Side-chain choices in a minibinder for a NUDIX domain-containing protein

The starting design is a helical minibinder of 64 residues that lays its first helix against a NUDIX domain-containing protein, with support from its second and third helices. Every structure and binding outcome here is computed, and none comes from measurement.

Target sequence: MRLARAINLGDIVDTIRKTIKARTWKDGKEIRPKDQILPVNQVYAWLFTHDNKIAIVSKDGRKWQLPGGKPNKHETYLQTIVREVAEETGINTDSISSQYKFFGYYDILETDNLKNDDEYLQLRVSLKLNKNADEYILHQQNEDEEQIQEEQIRYAKFVTVDELTQHIPWASESAELQAAIQSQINFPVPH

Starting binder sequence: MQTRAETAYDNARAEFMARGDKEKAEKLLEKKEKADEDDEEFVALYEAIVPGGFSDEDYDKLLD

Structure prediction before any mutation:
């Protein structure tokens, strides 16, 4: 008898679905021994202009995210951030790369429909830029549209903290946003 | 707000964490705990490594 009585088509991996089971913010000063052995699969940056606008990027001008991504082979996480920021926003931060501040990370537990768990970290860094937003020339849509790939970041802009809710709703109400602000913006905390 | 020394130590620890190198991350934390608040020598070394240094060997110098 075939295993067909016990097999459904979901076991034939072309339908693997992944869901985030837990996504936990951790302050960068709190490094736990377990977290030190988990792989880092992505890093993202909060770039604050001198006038406290935040850089966000998009592939399609509709779904927005922070600049960042996956490390290349043999890259440090700061090398990854410098590269991704330049590619996605057009801002060269190489000469000030030591001024990025690691301020926190997510511990992400992901599971698939076959109950396989994967746990990894995503790092967050911040940088205070020395110019106001209107002094930067940001990456816009590539000019040669015949060579544009759909997977590439094609748009960048600066938004205020208040506007962030419209573009990245999950970030605007998170401990991450508060930590990012505290890492670079020095003003009294209201009560 | 973090000092430059705190930033350099925390960034270096995050790199060892990213490599999965628990022992080096712990050594760096111990070094930070014994360091002076401004630790100008560590800051200078870190700031020299990051703009131009892209290798594991460069970061390992921070443990000395």
């Amino acid at each position: 008898m075939r295993l067909a009585r016990a097999i459904n088509l979901g076991d034939i991996v072309d339908t693997i679905r992944k869901t985030i089971k837990a996504r936990t913010w951790k302050d960068g000063k709190e490094i736990r021994p377990k977290d030190q052995i988990l792989p880092v699969n992505q890093v993202y940056a909060w770039l604050f202009t001198h006038d406290n606008k935040i850089a966000i990027v998009s592939k399609d001008g509709r779904k927005w995210q922070l600049p960042g991504g996956k490390p290349n082979k043999h890259e440090t996480y700061l090398q990854t951030i410098v590269r991704e920021v330049a590619e996605e926003t057009g801002i060269n931060t190489d000469s000030i790369s030591s001024q990025y501040k690691f301020f926190g990370y997510y511990d992400i537990l992901e599971t698939d429909n076959l109950k396989n768990d994967d746990e990894y970290l995503q790092l967050r860094v911040s940088l205070k830029l020395n110019k106001n937003a209107d002094e930067y020339i940001l990456h816009q849509q590539n000019e040669d549209e015949e060579q544009i790939q759909e997977e590439q970041i094609r748009y960048a802009k600066f938004v205020t903290v208040d506007e962030l809710t419209q573009h990245i709703p999950w970030a605007s109400e998170s401990a991450e946003l508060q930590a990012a602000i505290q890492s670079q913006i020095n003003f009294p905390v209201p009560h | 707000m973090q000092t430059r020394a705190e930033t350099a130590y925390d960034n270096a620890r995050a790199e060892f964490m990213a490599r999965g190198d628990k022992e080096k991350a712990e050594k760096l934390l111990e070094k930070k705990e014994k360091a002076d608040e401004d630790d100008e020598e560590f800051v200078a070394l870190y700031e020299a490594i990051v703009p131009g240094g892209f290798s594991d060997e460069d970061y390992d110098k921070l443990l000395d």

On binder helix 1, N11, A14 and E15 gather around target Y77, with target T76 and F102 alongside. Binder K22 rests on target P33 and I37, and binder V50 on target S97 and S98. Each mutant is built from, and compared with, the best design so far, called the reference.

Problem. A mutant combines D10N, E15Y, K22E and K34E. Binder D10 grazes target K29 and F102, E15 lies against target T76 and Y77, K22 meets target P33 and I37, and binder K34 has no lasting partner. How does it fare?

Solution. It ranks far worse, and no reliable pose emerges. Losing the hydrogen bond from E15 to the target Y77 backbone may contribute, but this mutant cannot separate the edits.

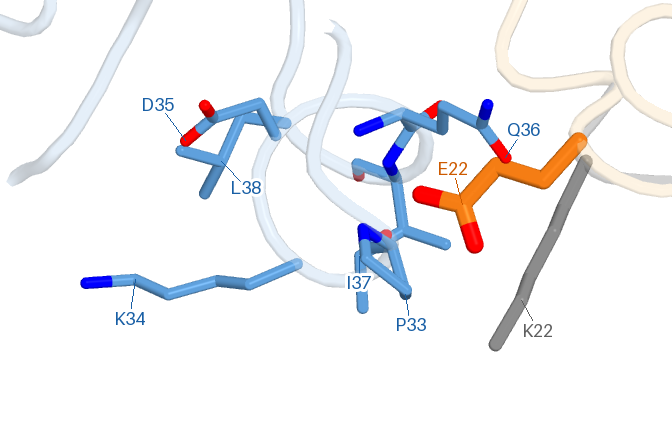
K22E is overlaid on the earlier pose, with the old side chain gray, the new one orange and target residues, including P33 and I37, blue. Throughout, dashed lines are the polar contacts of just the one model drawn; a bond that most other predictions lack is treated as absent in the text.

Problem. Binder A14, on helix 1, touches the rings of target Y77 and F102. What does A14M do?

Solution. Predicted affinity increases greatly, and this mutant becomes the reference. Methionine keeps both aromatic partners and also reaches target I31 and L123, probably filling a hydrophobic hollow that alanine leaves open. The gain comes although binder Q2, R13 and A18 lose interactions with target K29, G28 and V40, respectively.

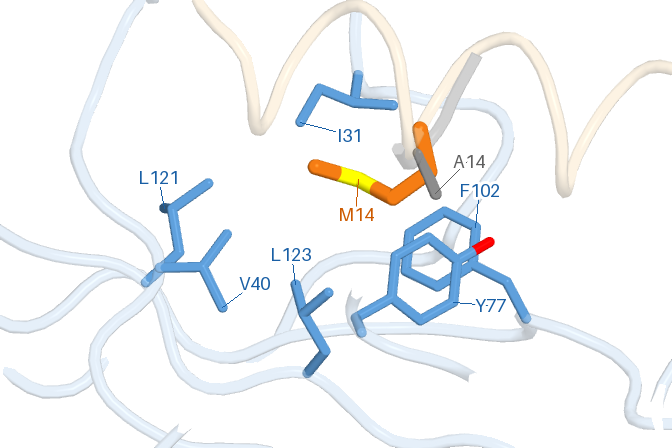
A14M is shown among target I31, Y77, F102 and L123.

Problem. Binder M14 occupies that hollow, E33 has no stable contact, P51 skims target D94, S95 and S97, and F54 leans on target T76 and Q79. What follows from M14V, E33K, P51E and F54Y together?

Solution. The predicted loss is large, with no dependable placement on the target. Shortening residue 14 is a plausible cause, though any of the edits could share the blame.

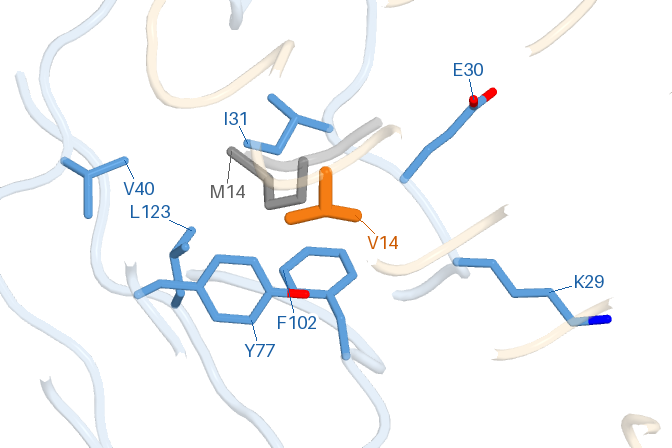
M14V appears with target I31, Y77, F102 and L123.

Problem. M14V and P51E now come with K22E and G53D. Binder K22, on helix 2, contacts target P33 and I37, while loop residue G53 just brushes target Q79. How does this combination rank?

Solution. It ranks much worse. V14 falls short of target I31, E22 loses target P33, and D53 has no steady partner. E51 gains a hydrogen bond to target S98, but the lost nonpolar packing may outweigh it.

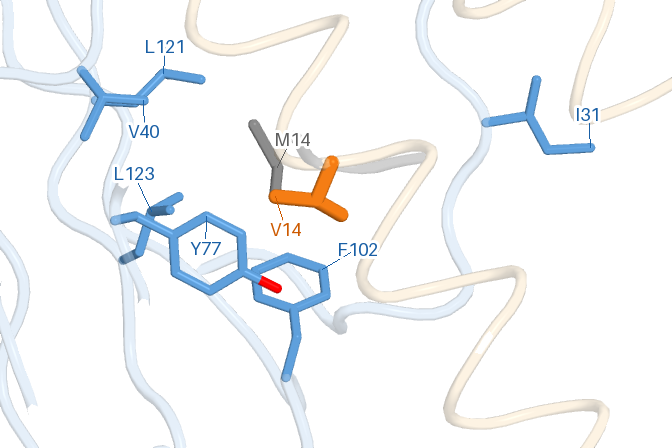
M14V is drawn beside target I31, V40, Y77 and F102.

Problem. Binder Q2, in the opening loop, lightly touches target K101 and F102. What is the effect of Q2L?

Solution. The predicted effect is strongly negative. Leucine only grazes target K29 and K101, and the binder gains contacts elsewhere, so the contacts do not explain the result.

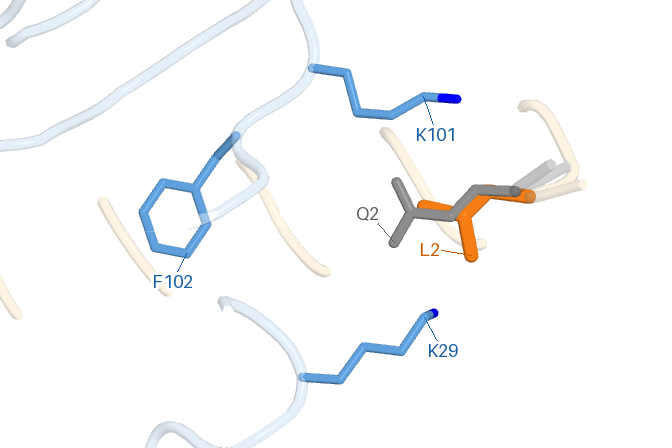
Q2L is shown near target K29, K101 and F102.

Problem. Binder M17, on helix 1, lies along target I31, R32, P33 and I37. How does M17L compare?

Solution. It is predicted to bind far more weakly. Leucine retains target I31 and P33 but gives up R32 and I37. The longer, unbranched methionine probably follows this loop more closely.

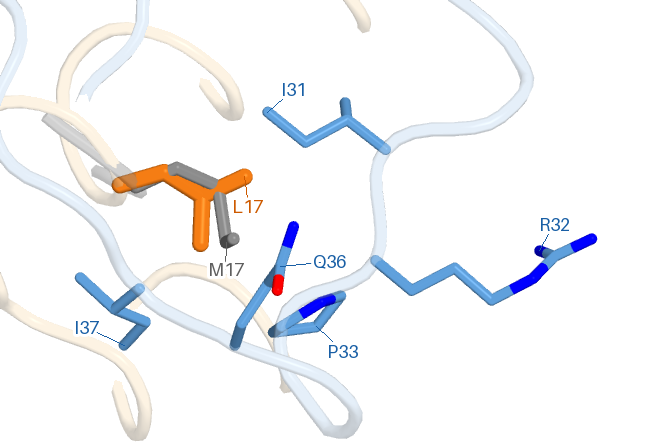
M17L faces target I31, R32, P33 and I37.

Problem. Binder M1 rests against target Q184. What happens with M1R?

Solution. Predicted affinity decreases. Arginine leaves target Q184 and only brushes N186, suggesting that it settles here less well than methionine.

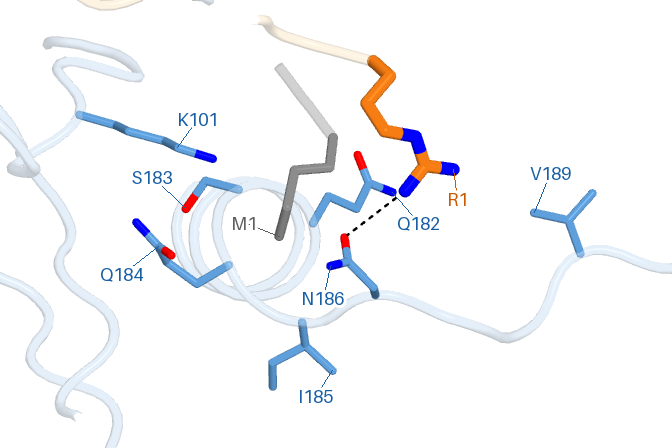
M1R appears beside target S183, Q184 and N186.

Problem. Binder R13 sits near the like-charged target R32, M17 lines the same target loop, E26 touches target P33, and E47 meets target S98. What comes of R13W, M17I, E26P and E47L?

Solution. The mutant ranks far worse and has no trustworthy pose. Proline may disrupt helix 2, and isoleucine may lack the reach of M17, but neither edit is tested alone.

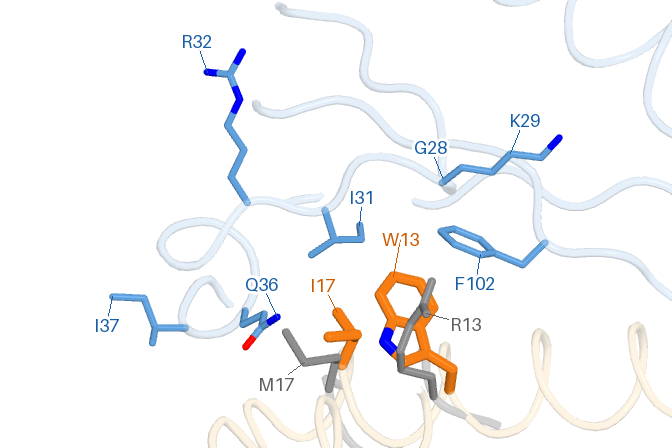
M17I and R13W are shown with target I31, R32 and I37.

Problem. M1Y puts an aromatic ring in place of the methionine beside target Q184. Which way does the prediction move?

Solution. There is a large predicted loss. Tyrosine moves onto target I185 and N186, hydrogen bonding to the latter. As with arginine, leaving target Q184 may be costly.

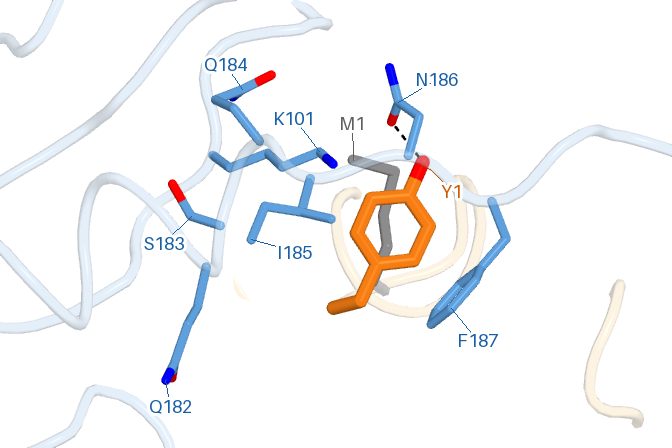
M1Y is drawn with target Q184, I185 and N186.

Problem. Binder G52 ends helix 3 and has no regular contact with the target. What does G52Y do?

Solution. Predicted affinity decreases sharply. Tyrosine scarcely reaches target Q79, and binder F54 loses target T76. Glycine may allow a turn at the helix end that tyrosine resists.

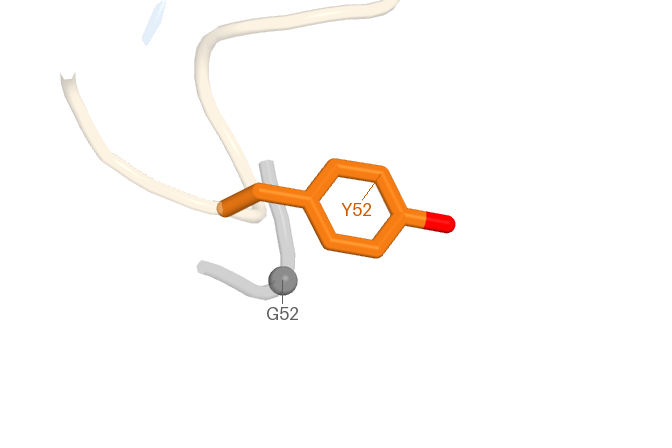
G52Y is shown with the old binder overlaid on the new pose and no target residue close enough to draw.

Problem. Binder V50, on helix 3, nestles against target S97 and S98. How does V50M fare?

Solution. It is predicted to bind much more weakly. Methionine trades both serines for target L78, so it may be too long for the spot valine occupies.

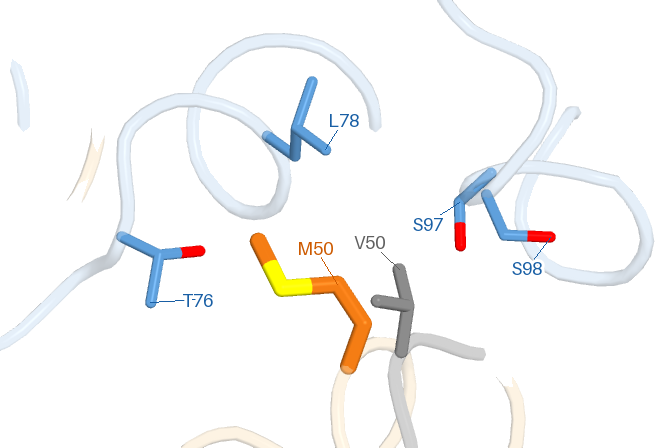
V50M appears among target L78, S97 and S98.

Problem. M1N replaces the methionine touching target Q184 with a short amide. What is the outcome?

Solution. The predicted effect is strongly negative. Asparagine finds no lasting partner, and binder E47 and F54 lose target S98 and T76, respectively. Methionine's flexible, nonpolar chain seems to suit this site.

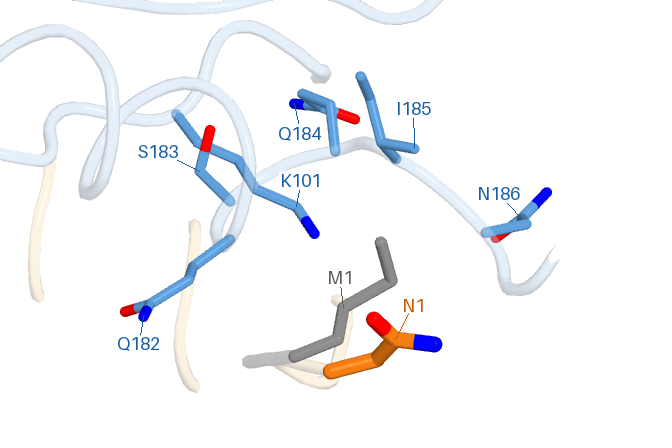
M1N is shown near target S183, Q184 and N186.

Problem. Binder E15 contacts target T76 and Y77 and hydrogen bonds to the Y77 backbone. What does E15Y do alone?

Solution. It ranks far worse, and its position on the target is uncertain. A carboxylate can accept a hydrogen bond from an exposed backbone NH where a target helix begins, a role tyrosine probably fills poorly. This edit could also account for the first mutant's result.

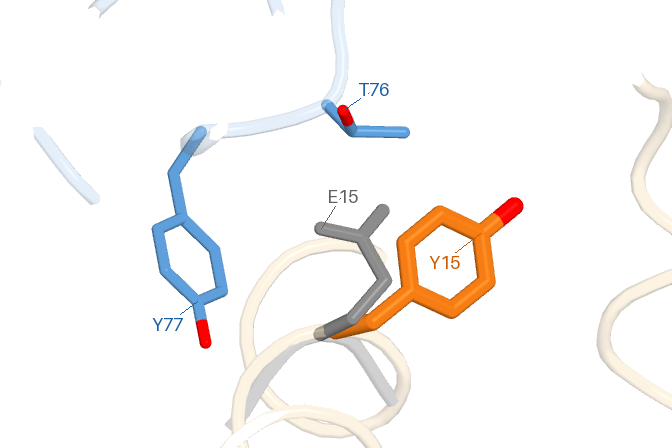
E15Y is overlaid on the earlier pose beside target T76 and Y77.

Problem. V50N places a polar side chain where valine meets target S97 and S98. How does it compare?

Solution. A large predicted loss follows. Asparagine hydrogen bonds to target S97 and still touches S98, so contacts alone give no explanation. The bond may not repay the cost of stripping water from the amide.

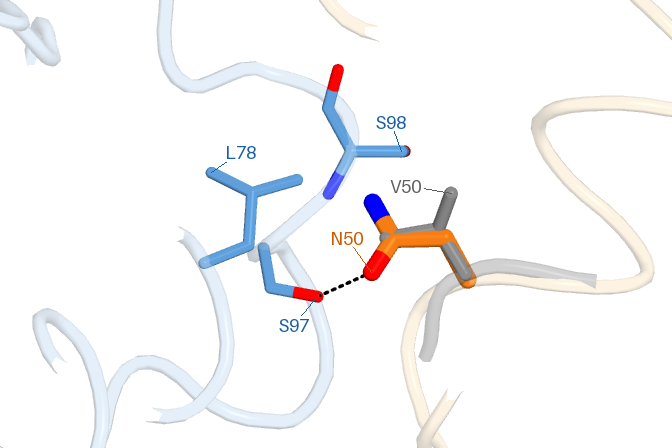
V50N is drawn beside target L78, S97 and S98.

Problem. A mutant carries T7A, D10N, L29F and P51L. Binder T7 rests on target K101. The others make glancing contacts: D10 with target K29 and F102, L29 with target R32 and P33, and P51 with target D94, S95 and S97. What is predicted?

Solution. It is predicted to bind more tightly, and all four edits join the reference. A7 keeps target K101 and N10 stays peripheral, while F29 settles on target R32 and L51 on target S95 and S98. Binder M1 and Q2 also gain contacts. Fuller packing around the rim may be responsible, though no single edit can be credited.

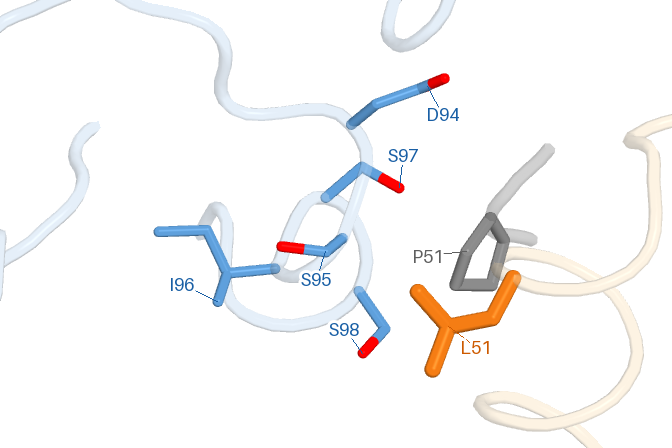
P51L appears with target D94, S95, S97 and S98.

Problem. In this reference, binder E15 still touches target T76 and bonds to the target Y77 backbone. How does E15Y fare here?

Solution. Predicted affinity decreases greatly. Tyrosine touches target T76 but loses Y77 and the hydrogen bond, the binder shifts, and its A18 leaves target V40. This supports the idea that glutamate anchors helix 1.

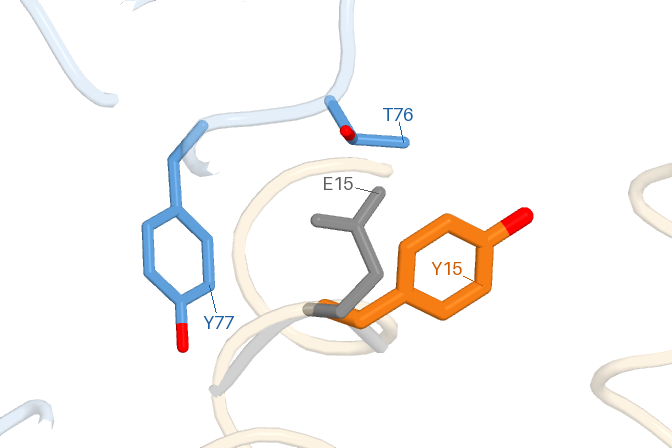
E15Y is shown against target T76 and Y77.

Problem. Binder D56, on helix 4, has no consistent target partner. What does the charge reversal D56R do?

Solution. The predicted effect is positive, and the reference takes on this edit. Arginine lightly touches target H74, E75 and T76. A positive charge near the acidic target E75 may help, although the contact is faint.

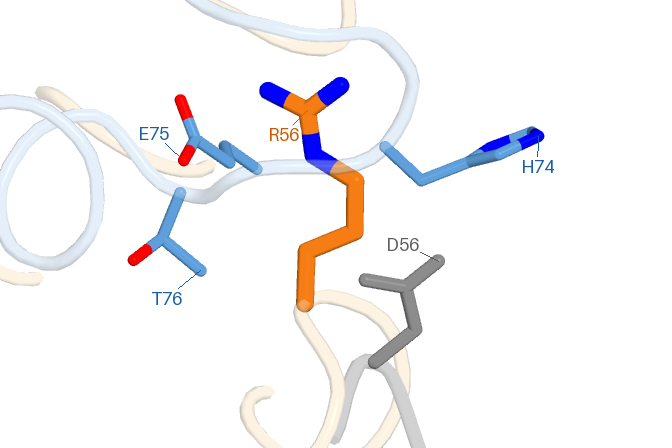
D56R is drawn near target H74, E75 and T76.

Problem. Binder M1 now meets target S183, Q184 and N186, M14 fills the hydrophobic hollow, E15 holds target T76 and Y77, and E26 touches target P33. What results from M1D, M14Y, E15I and E26I?

Solution. The mutant ranks far worse and yields no credible pose. Isoleucine cannot make glutamate's hydrogen bond and tyrosine may crowd the hollow, but the individual effects are unknown.

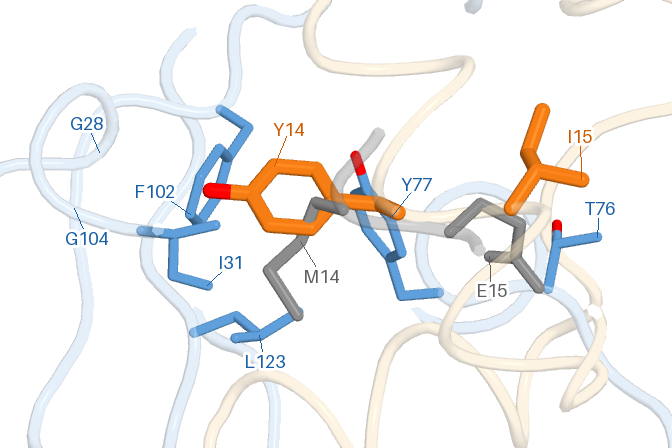
M14Y and E15I are overlaid on the earlier pose near target I31, T76, Y77 and F102.

The best design carries T7A, D10N, A14M, L29F, P51L and D56R. It ranks far better than the start, and its interface is predicted with confidence.

Final binder sequence: MQTRAEAAYNNARMEFMARGDKEKAEKLFEKKEKADEDDEEFVALYEAIVLGGFSREDYDKLLD

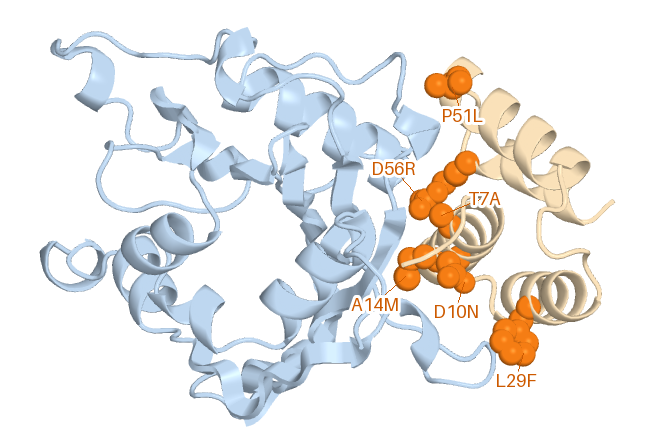
The whole final complex shows the target in pale blue and the binder in pale orange, with side chains that differ from the start as orange spheres.

The predictions favor an interface carried by binder helix 1. Position 14 wants a long, flexible, nonpolar side chain among target I31, Y77, F102 and L123, and methionine there gives the clearest predicted gain. Around it, binder E15 bonds to the target Y77 backbone, and M17 follows target I31, P33 and I37. Binder N11 bonds to the backbone of target Y100 and F102, although no mutant tests it.

Farther out, the predictions favor keeping binder M1, Q2 and G52, along with a compact, nonpolar V50 against target S97 and S98. They also prefer arginine to aspartate at binder position 56, near target E75. The nonpolar binder residues F29 and L51, and the retention of K22, have support only from combined edits.

The changes to avoid are tyrosine at binder position 15, leucine at 17, a longer or polar side chain at 50, and probably a shorter one at 14. A new hydrogen bond is not enough by itself: M1Y and V50N each make one, and both are predicted to bind far more weakly.